The target, an S1 motif domain-containing protein from a viral metagenome: MDPLFERRNLSKKVHIHSKFLQKNIQASILAQLKMNFEGRCSPEGFIQPKSITILDYSLGRTNYIKGGVDYDVQFQCDVCMPHAGQQFKAVVTVRSKIGIHAHTSPIQVLIPRDLHIGNEEFDTIKVGEEVTFQVVGTQFKQQDREIVVLATLGTKVSAPVELPLLTPPPPPTVDVPSGDEKKVVVSAEEKPKTRKLKLKQKTGGSHNESSTFGEIEGKD

The starting design, a 68-residue minibinder: GLSEKEFIEFAEKMYELAKKKAKKLGLDMNNKKDIAKLLAAGMKEYFSEKDGRKSYFHFDPSVVANDN

The site has two parts. The binder's helices cover a largely hydrophobic patch around target Ile98, His101, Leu110, Leu115 and Val148, while its strand and the preceding loop pair backbone to backbone with target Val136 to Gln142. All structures and outcomes here are computed by a prediction model, and real binding may differ. Each candidate is made from the best design so far, called the parent.

The first candidate is I8V/A11S/K54P. Binder Ile8 rests on target Val94 and His101, Ala11 on Ile98 and Leu110, and Lys54 shares a backbone hydrogen bond with Gln142. The changes seem to help in the prediction, and this becomes the parent. Val8 keeps only His101, and Ser11 packs as alanine does. Pro54 keeps the bond and adds packing on Gln142. Its ring may steady the loop, though its contribution is not isolated.

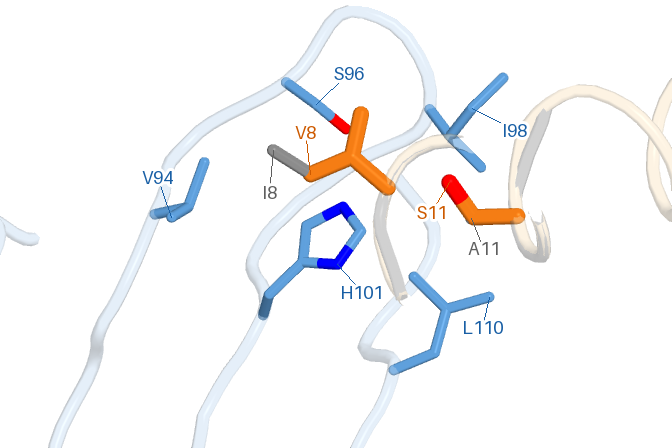
A11S and I8V near target Val94, Ile98, His101 and Leu110, with old side chains gray, new ones orange and target residues blue. The close-ups each come from a single predicted structure, whose polar contacts are dashed; only those that persist from model to model count as bonds in the text.

S55E/V63N/V64F alters binder Ser55, hydrogen-bonded to target Gln139, and two valines lying on target Val136. Val63 also touches Ala84 and Gly85. With these changes, predicted affinity falls sharply. Glu55 keeps the bond and Phe64 reaches target Leu115 and Thr152, but Asn63 gives up the valine's packing. Uncovering that nonpolar spot may be part of the cost.

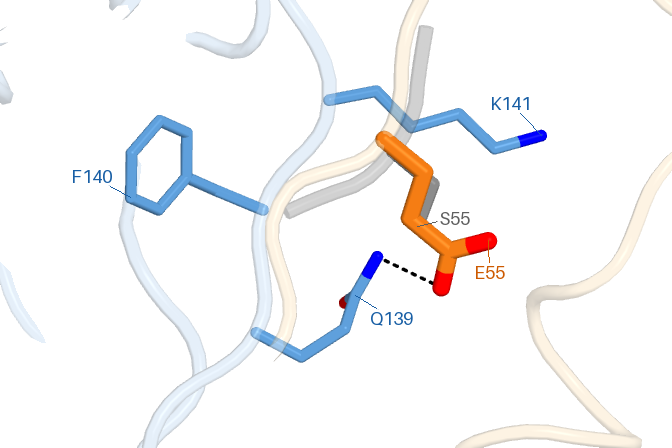
S55E beside target Gln139, Phe140 and Lys141.

In K24F/M29E/H58K, only binder His58 starts with a steady contact, a backbone bond to target Thr138. One would expect this candidate to bind more weakly than the parent. Lys58 retains the bond and touches target Met81, while the other two stay off the target. The contacts offer no clear explanation.

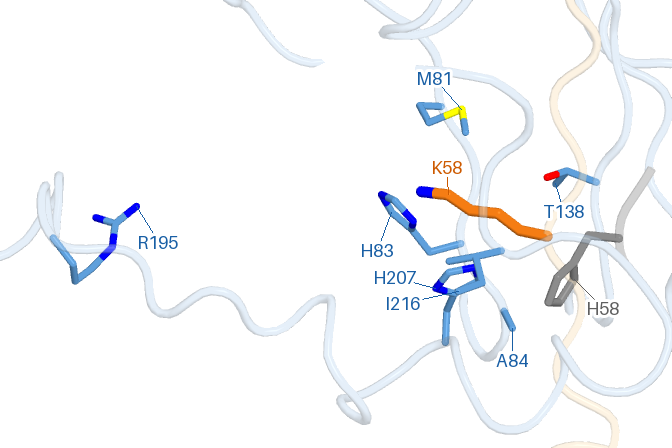
H58K near target Met81, Ala84 and Thr138.

S11N/R53K/F57W/D60E involves binder Ser11 on target Ile98 and Leu110, Phe57 on Gln139, and Asp60 on Ala84 and Val136. Binder Arg53 forms a salt bridge with target Asp144 and a hydrogen bond to the Gln142 backbone. The changes seem to hurt predicted binding badly. Asn11 adds a bond to His101, and Trp57 and Glu60 keep their contacts, but Lys53 loses both of arginine's links. Lysine probably cannot match the reach and broad bonding surface of the guanidinium group.

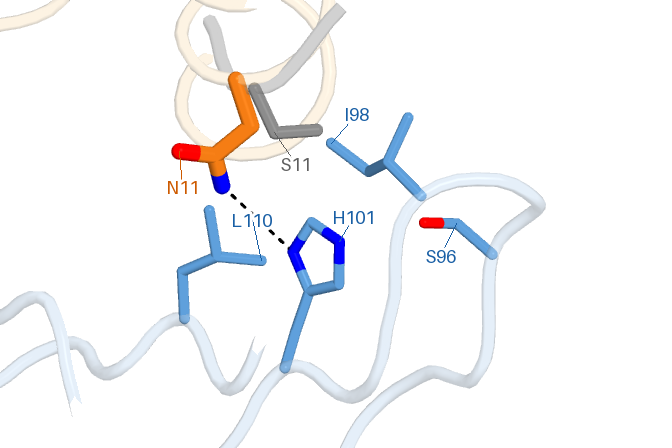
S11N among target Ser96, Ile98, His101 and Leu110.

G52L/Y56K/F57Q replaces binder Gly52, which has no steady contact, Phe57 on target Gln139, and Tyr56, which lies against target Pro43, Phe140 and Gln142. Modelled affinity drops steeply. Gln57 hydrogen-bonds to Gln139, and Leu52 grazes Lys141. Lys56 still reaches Pro43 and Phe140 but loses Gln142, suggesting that a flexible chain stands in poorly for the ring.

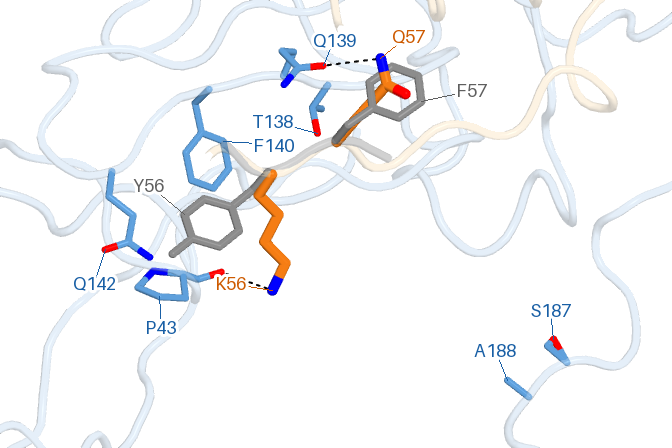
Y56K and F57Q beside target Pro43, Gln139, Phe140 and Gln142.

With S3T/V8S/K44R/F59Y, binder Val8 starts on target His101 and Phe59 on Val136 and Gly137, while Ser3 and Lys44 have little contact. The candidate is expected to bind less tightly than the parent. Tyr59 packs as before, but Ser8 nearly lets go of His101, and binder Ser11 leaves Ile98. The first helix may need more nonpolar bulk at position 8.

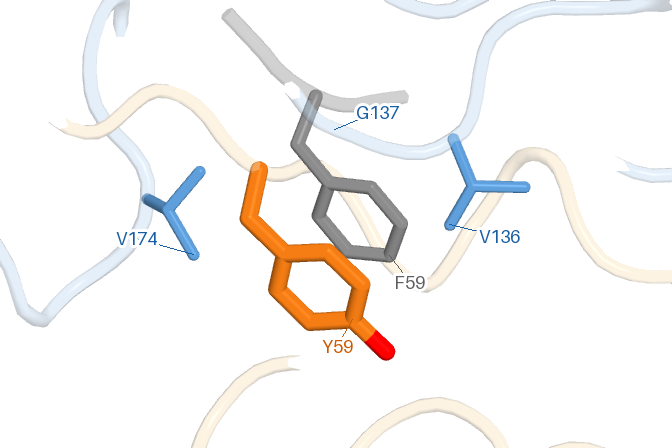
F59Y next to target Val136 and Gly137.

G52I/P54E/D60F changes the free binder Gly52, Pro54 on target Gln142, and Asp60, which touches Ala84 and pairs with the Val136 backbone. The prediction suffers greatly. Phe60 keeps those contacts and Ile52 makes none, but Glu54 loses the Gln142 bond and the binder shifts. A disturbed loop is a plausible cause.

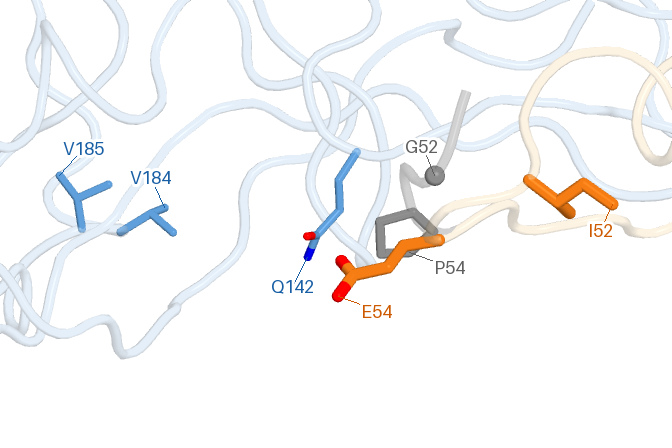
P54E and G52I near target Gln142.

In L2M/D34N/E49Q/A65P, binder Leu2 has a backbone bond to target Gln108, and the other three have no steady contact. Predicted affinity rises, making this the new parent. Met2 bonds to target Glu146 as well, and binder Lys50, Asp51 and Arg53 gain contacts with Lys141. Removing two negative charges or stiffening the tail could contribute, but the effects cannot be separated.

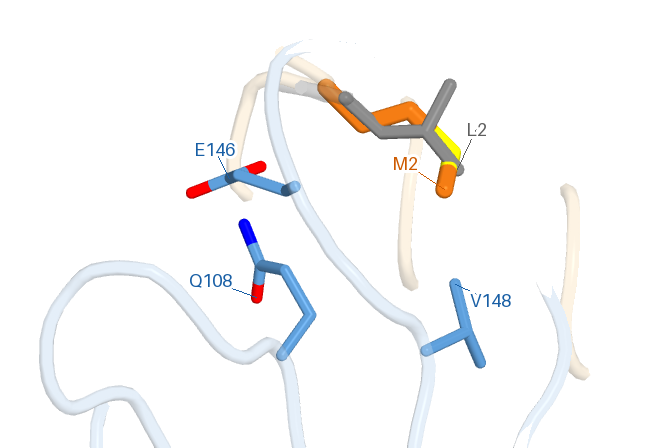
L2M near target Gln108, Glu146 and Val148.

G1N/F7S/L39E takes in binder Gly1 at the rim, Leu39 on target Pro112, and Phe7, nestled among target His101, Gln108, Val109, Leu110 and Val148. One would expect weaker binding than the parent's. Asn1 stays peripheral. Ser7 hydrogen-bonds to His101 and Gln108 but abandons the packing, and Glu39 puts a negative charge near target Asp114. Lost hydrophobic burial and charge repulsion are both likely costs.

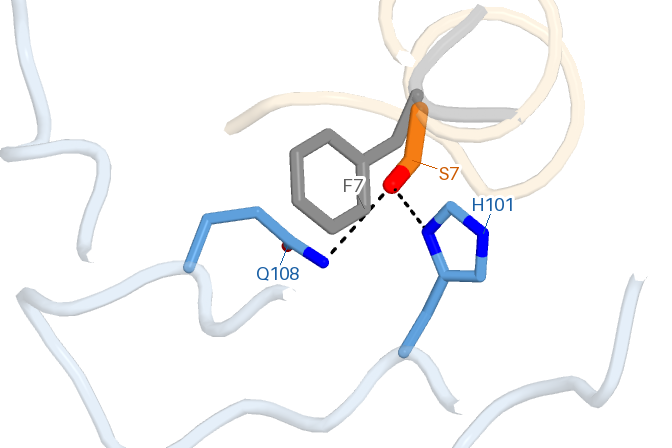
F7S beside target His101 and Gln108.

V8A/P54E/S55L/F57Y replaces binder Val8 on target Ser96 and His101, Pro54 on Gln142, Ser55 bonded to Lys141, and Phe57 on Gln139. The changes seem to do considerable harm to predicted binding. Tyr57 stays on Gln139, Ala8 scarcely reaches His101, and Leu55 trades its bond for packing. Glu54 again loses the Gln142 bond. Since the starting lysine makes that bond too, the trouble may be glutamate more than the absence of proline.

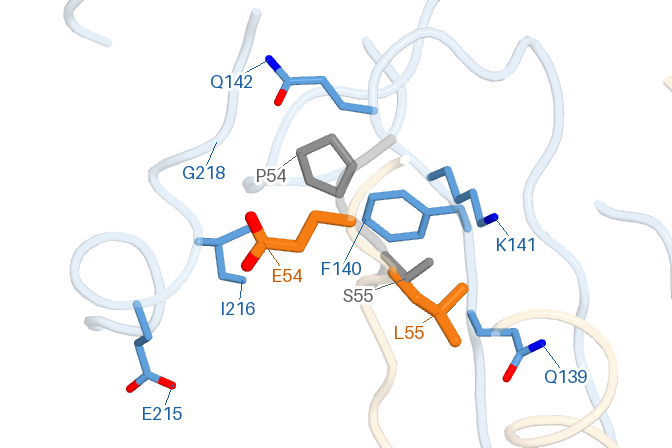
P54E and S55L along target Gln139 to Gln142.

N31T/G52D changes two binder loop residues, neither in steady contact with the target. Computed affinity goes up, and the candidate becomes the parent. The new residues also stay clear of the target, so contacts do not explain the gain. An effect on the binder's own loop shapes is possible.

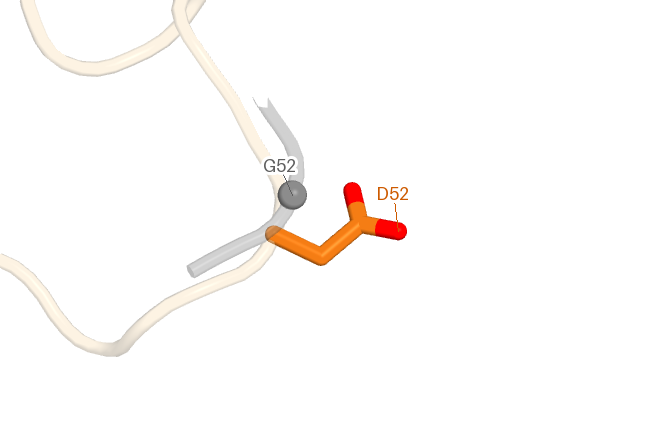
G52D, with no target residue close enough to be drawn.

F10Y/F57Y adds hydroxyls to binder Phe10, on target Val148, and Phe57, on target Gln139. This candidate should bind more weakly than the parent, according to the prediction. Both rings keep their partners, but the binder shifts, losing its Phe7 contact with Val148 and its Met14 contact with Leu110. The extra polar groups may fit these close-packed spots poorly.

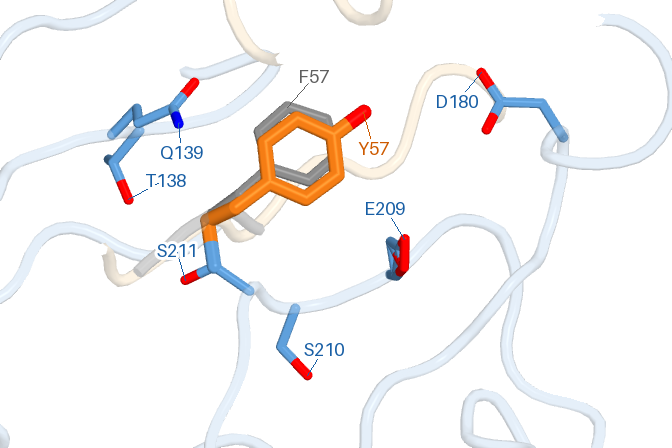
F57Y near target Thr138 and Gln139.

In F47H/S55W/S62R, binder Phe47 begins across target Gln139, Phe140, Lys141 and Val148, Ser55 bonds to Lys141, and Ser62 is free. The changes appear very damaging in the model. His47 bonds to Gln139 but leaves Phe140 and Val148, Trp55 packs on Lys141 without the hydrogen bond, and Arg62 finds no partner. A smaller, polar ring at 47 probably covers this surface less well.

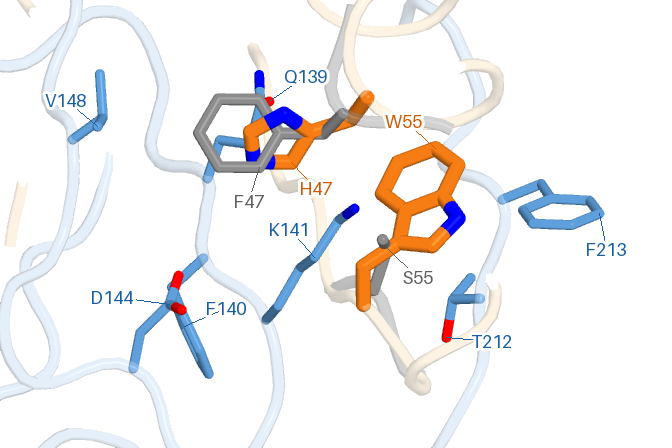
F47H and S55W around target Gln139, Phe140, Lys141 and Val148.

K32E/L39V/F47W/S62D alters binder Lys32 on target Leu115, Leu39 on Pro112, the broadly packed Phe47 and the free Ser62. Predicted affinity falls a long way. Glu32 and Trp47 keep their contacts and Asp62 makes almost none, but Val39 moves from Pro112 to Leu150 and the binder sits differently. Altered side-chain sizes may unseat the second helix.

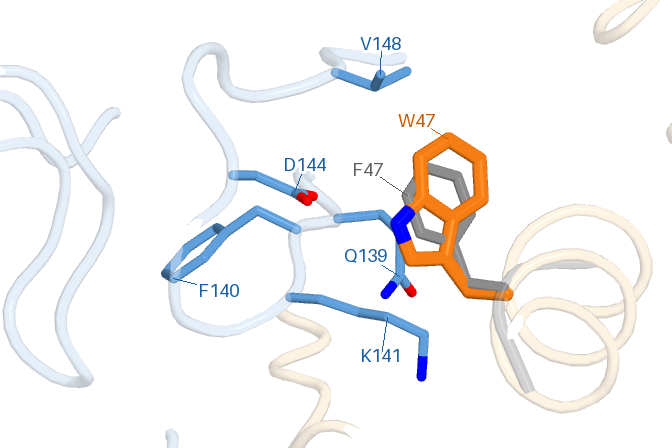
F47W against target Gln139, Phe140, Lys141 and Val148.

M43F/F47M/Y56F/F59Y changes binder Met43 on target Gln139, Phe47 on Gln139 to Lys141 and Val148, Tyr56 on Pro43, Phe140 and Gln142, and Phe59 on Val136. One would expect far weaker binding than the parent's. Phe43 gains Leu110 and Leu150, and Tyr59 moves from Val136 toward Gln139. Met47 loses Gln139 and Val148, and Phe56 lacks the hydrogen bond to Gln142. The binder shifts, perhaps because its aromatic bulk is redistributed.

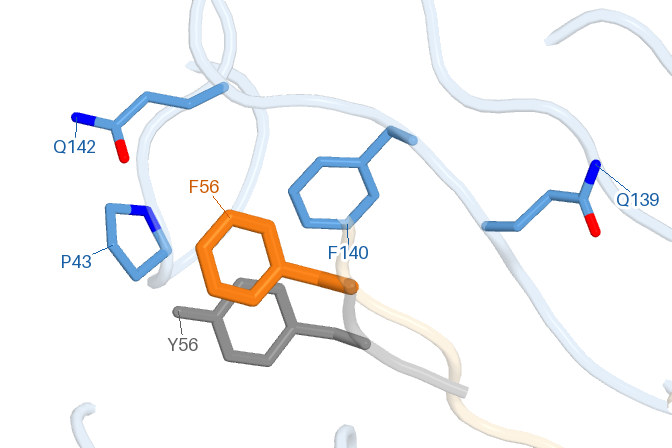
Y56F beside target Pro43, Phe140 and Gln142.

The best design is the N31T/G52D candidate, which also carries I8V/A11S/K54P and L2M/D34N/E49Q/A65P. It is predicted to bind far better than the start, with a confidently modelled interface.

Its sequence: GMSEKEFVEFSEKMYELAKKKAKKLGLDMNTKKNIAKLLAAGMKEYFSQKDDRPSYFHFDPSVVPNDN

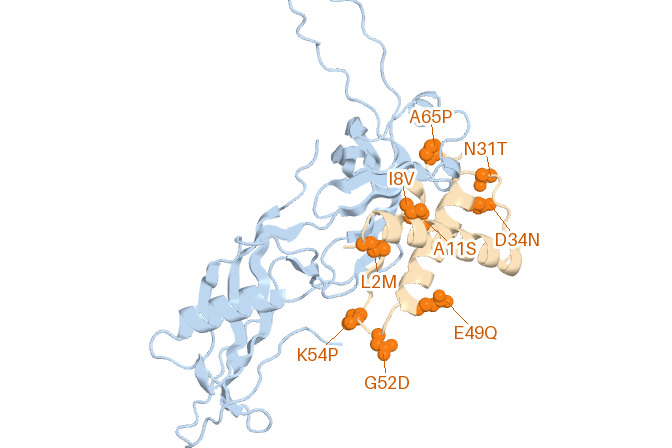
The whole final complex, with the target pale blue, the binder pale orange and side chains that differ from the start as orange spheres.

Because changes are tested in groups, the preferences at single positions are inferences. On the helices, the predictions favor binder Phe7 and Phe10 over the patch around target Val148, a branched nonpolar residue at 8 against His101, and a small one at 11. They also favor Leu39 on target Pro112 and Phe47 spanning Gln139 to Lys141 and Val148.

Along the target's strand, they favor unbroken backbone pairing, with binder Arg53 reaching Asp144, Pro54 on Gln142, and a small hydrogen-bonding residue at 55. Binder Tyr56 supplies both a ring and a hydroxyl, while Phe57 lies on target Gln139 and Phe59, Val63 and Val64 cover Val136.

The predictions argue against trading this packing for polar contacts, resizing Phe47, or placing glutamate at binder position 54 or near target Asp114. The favored changes leave the aromatic residues intact and lie mostly in loops or at the edges of the interface.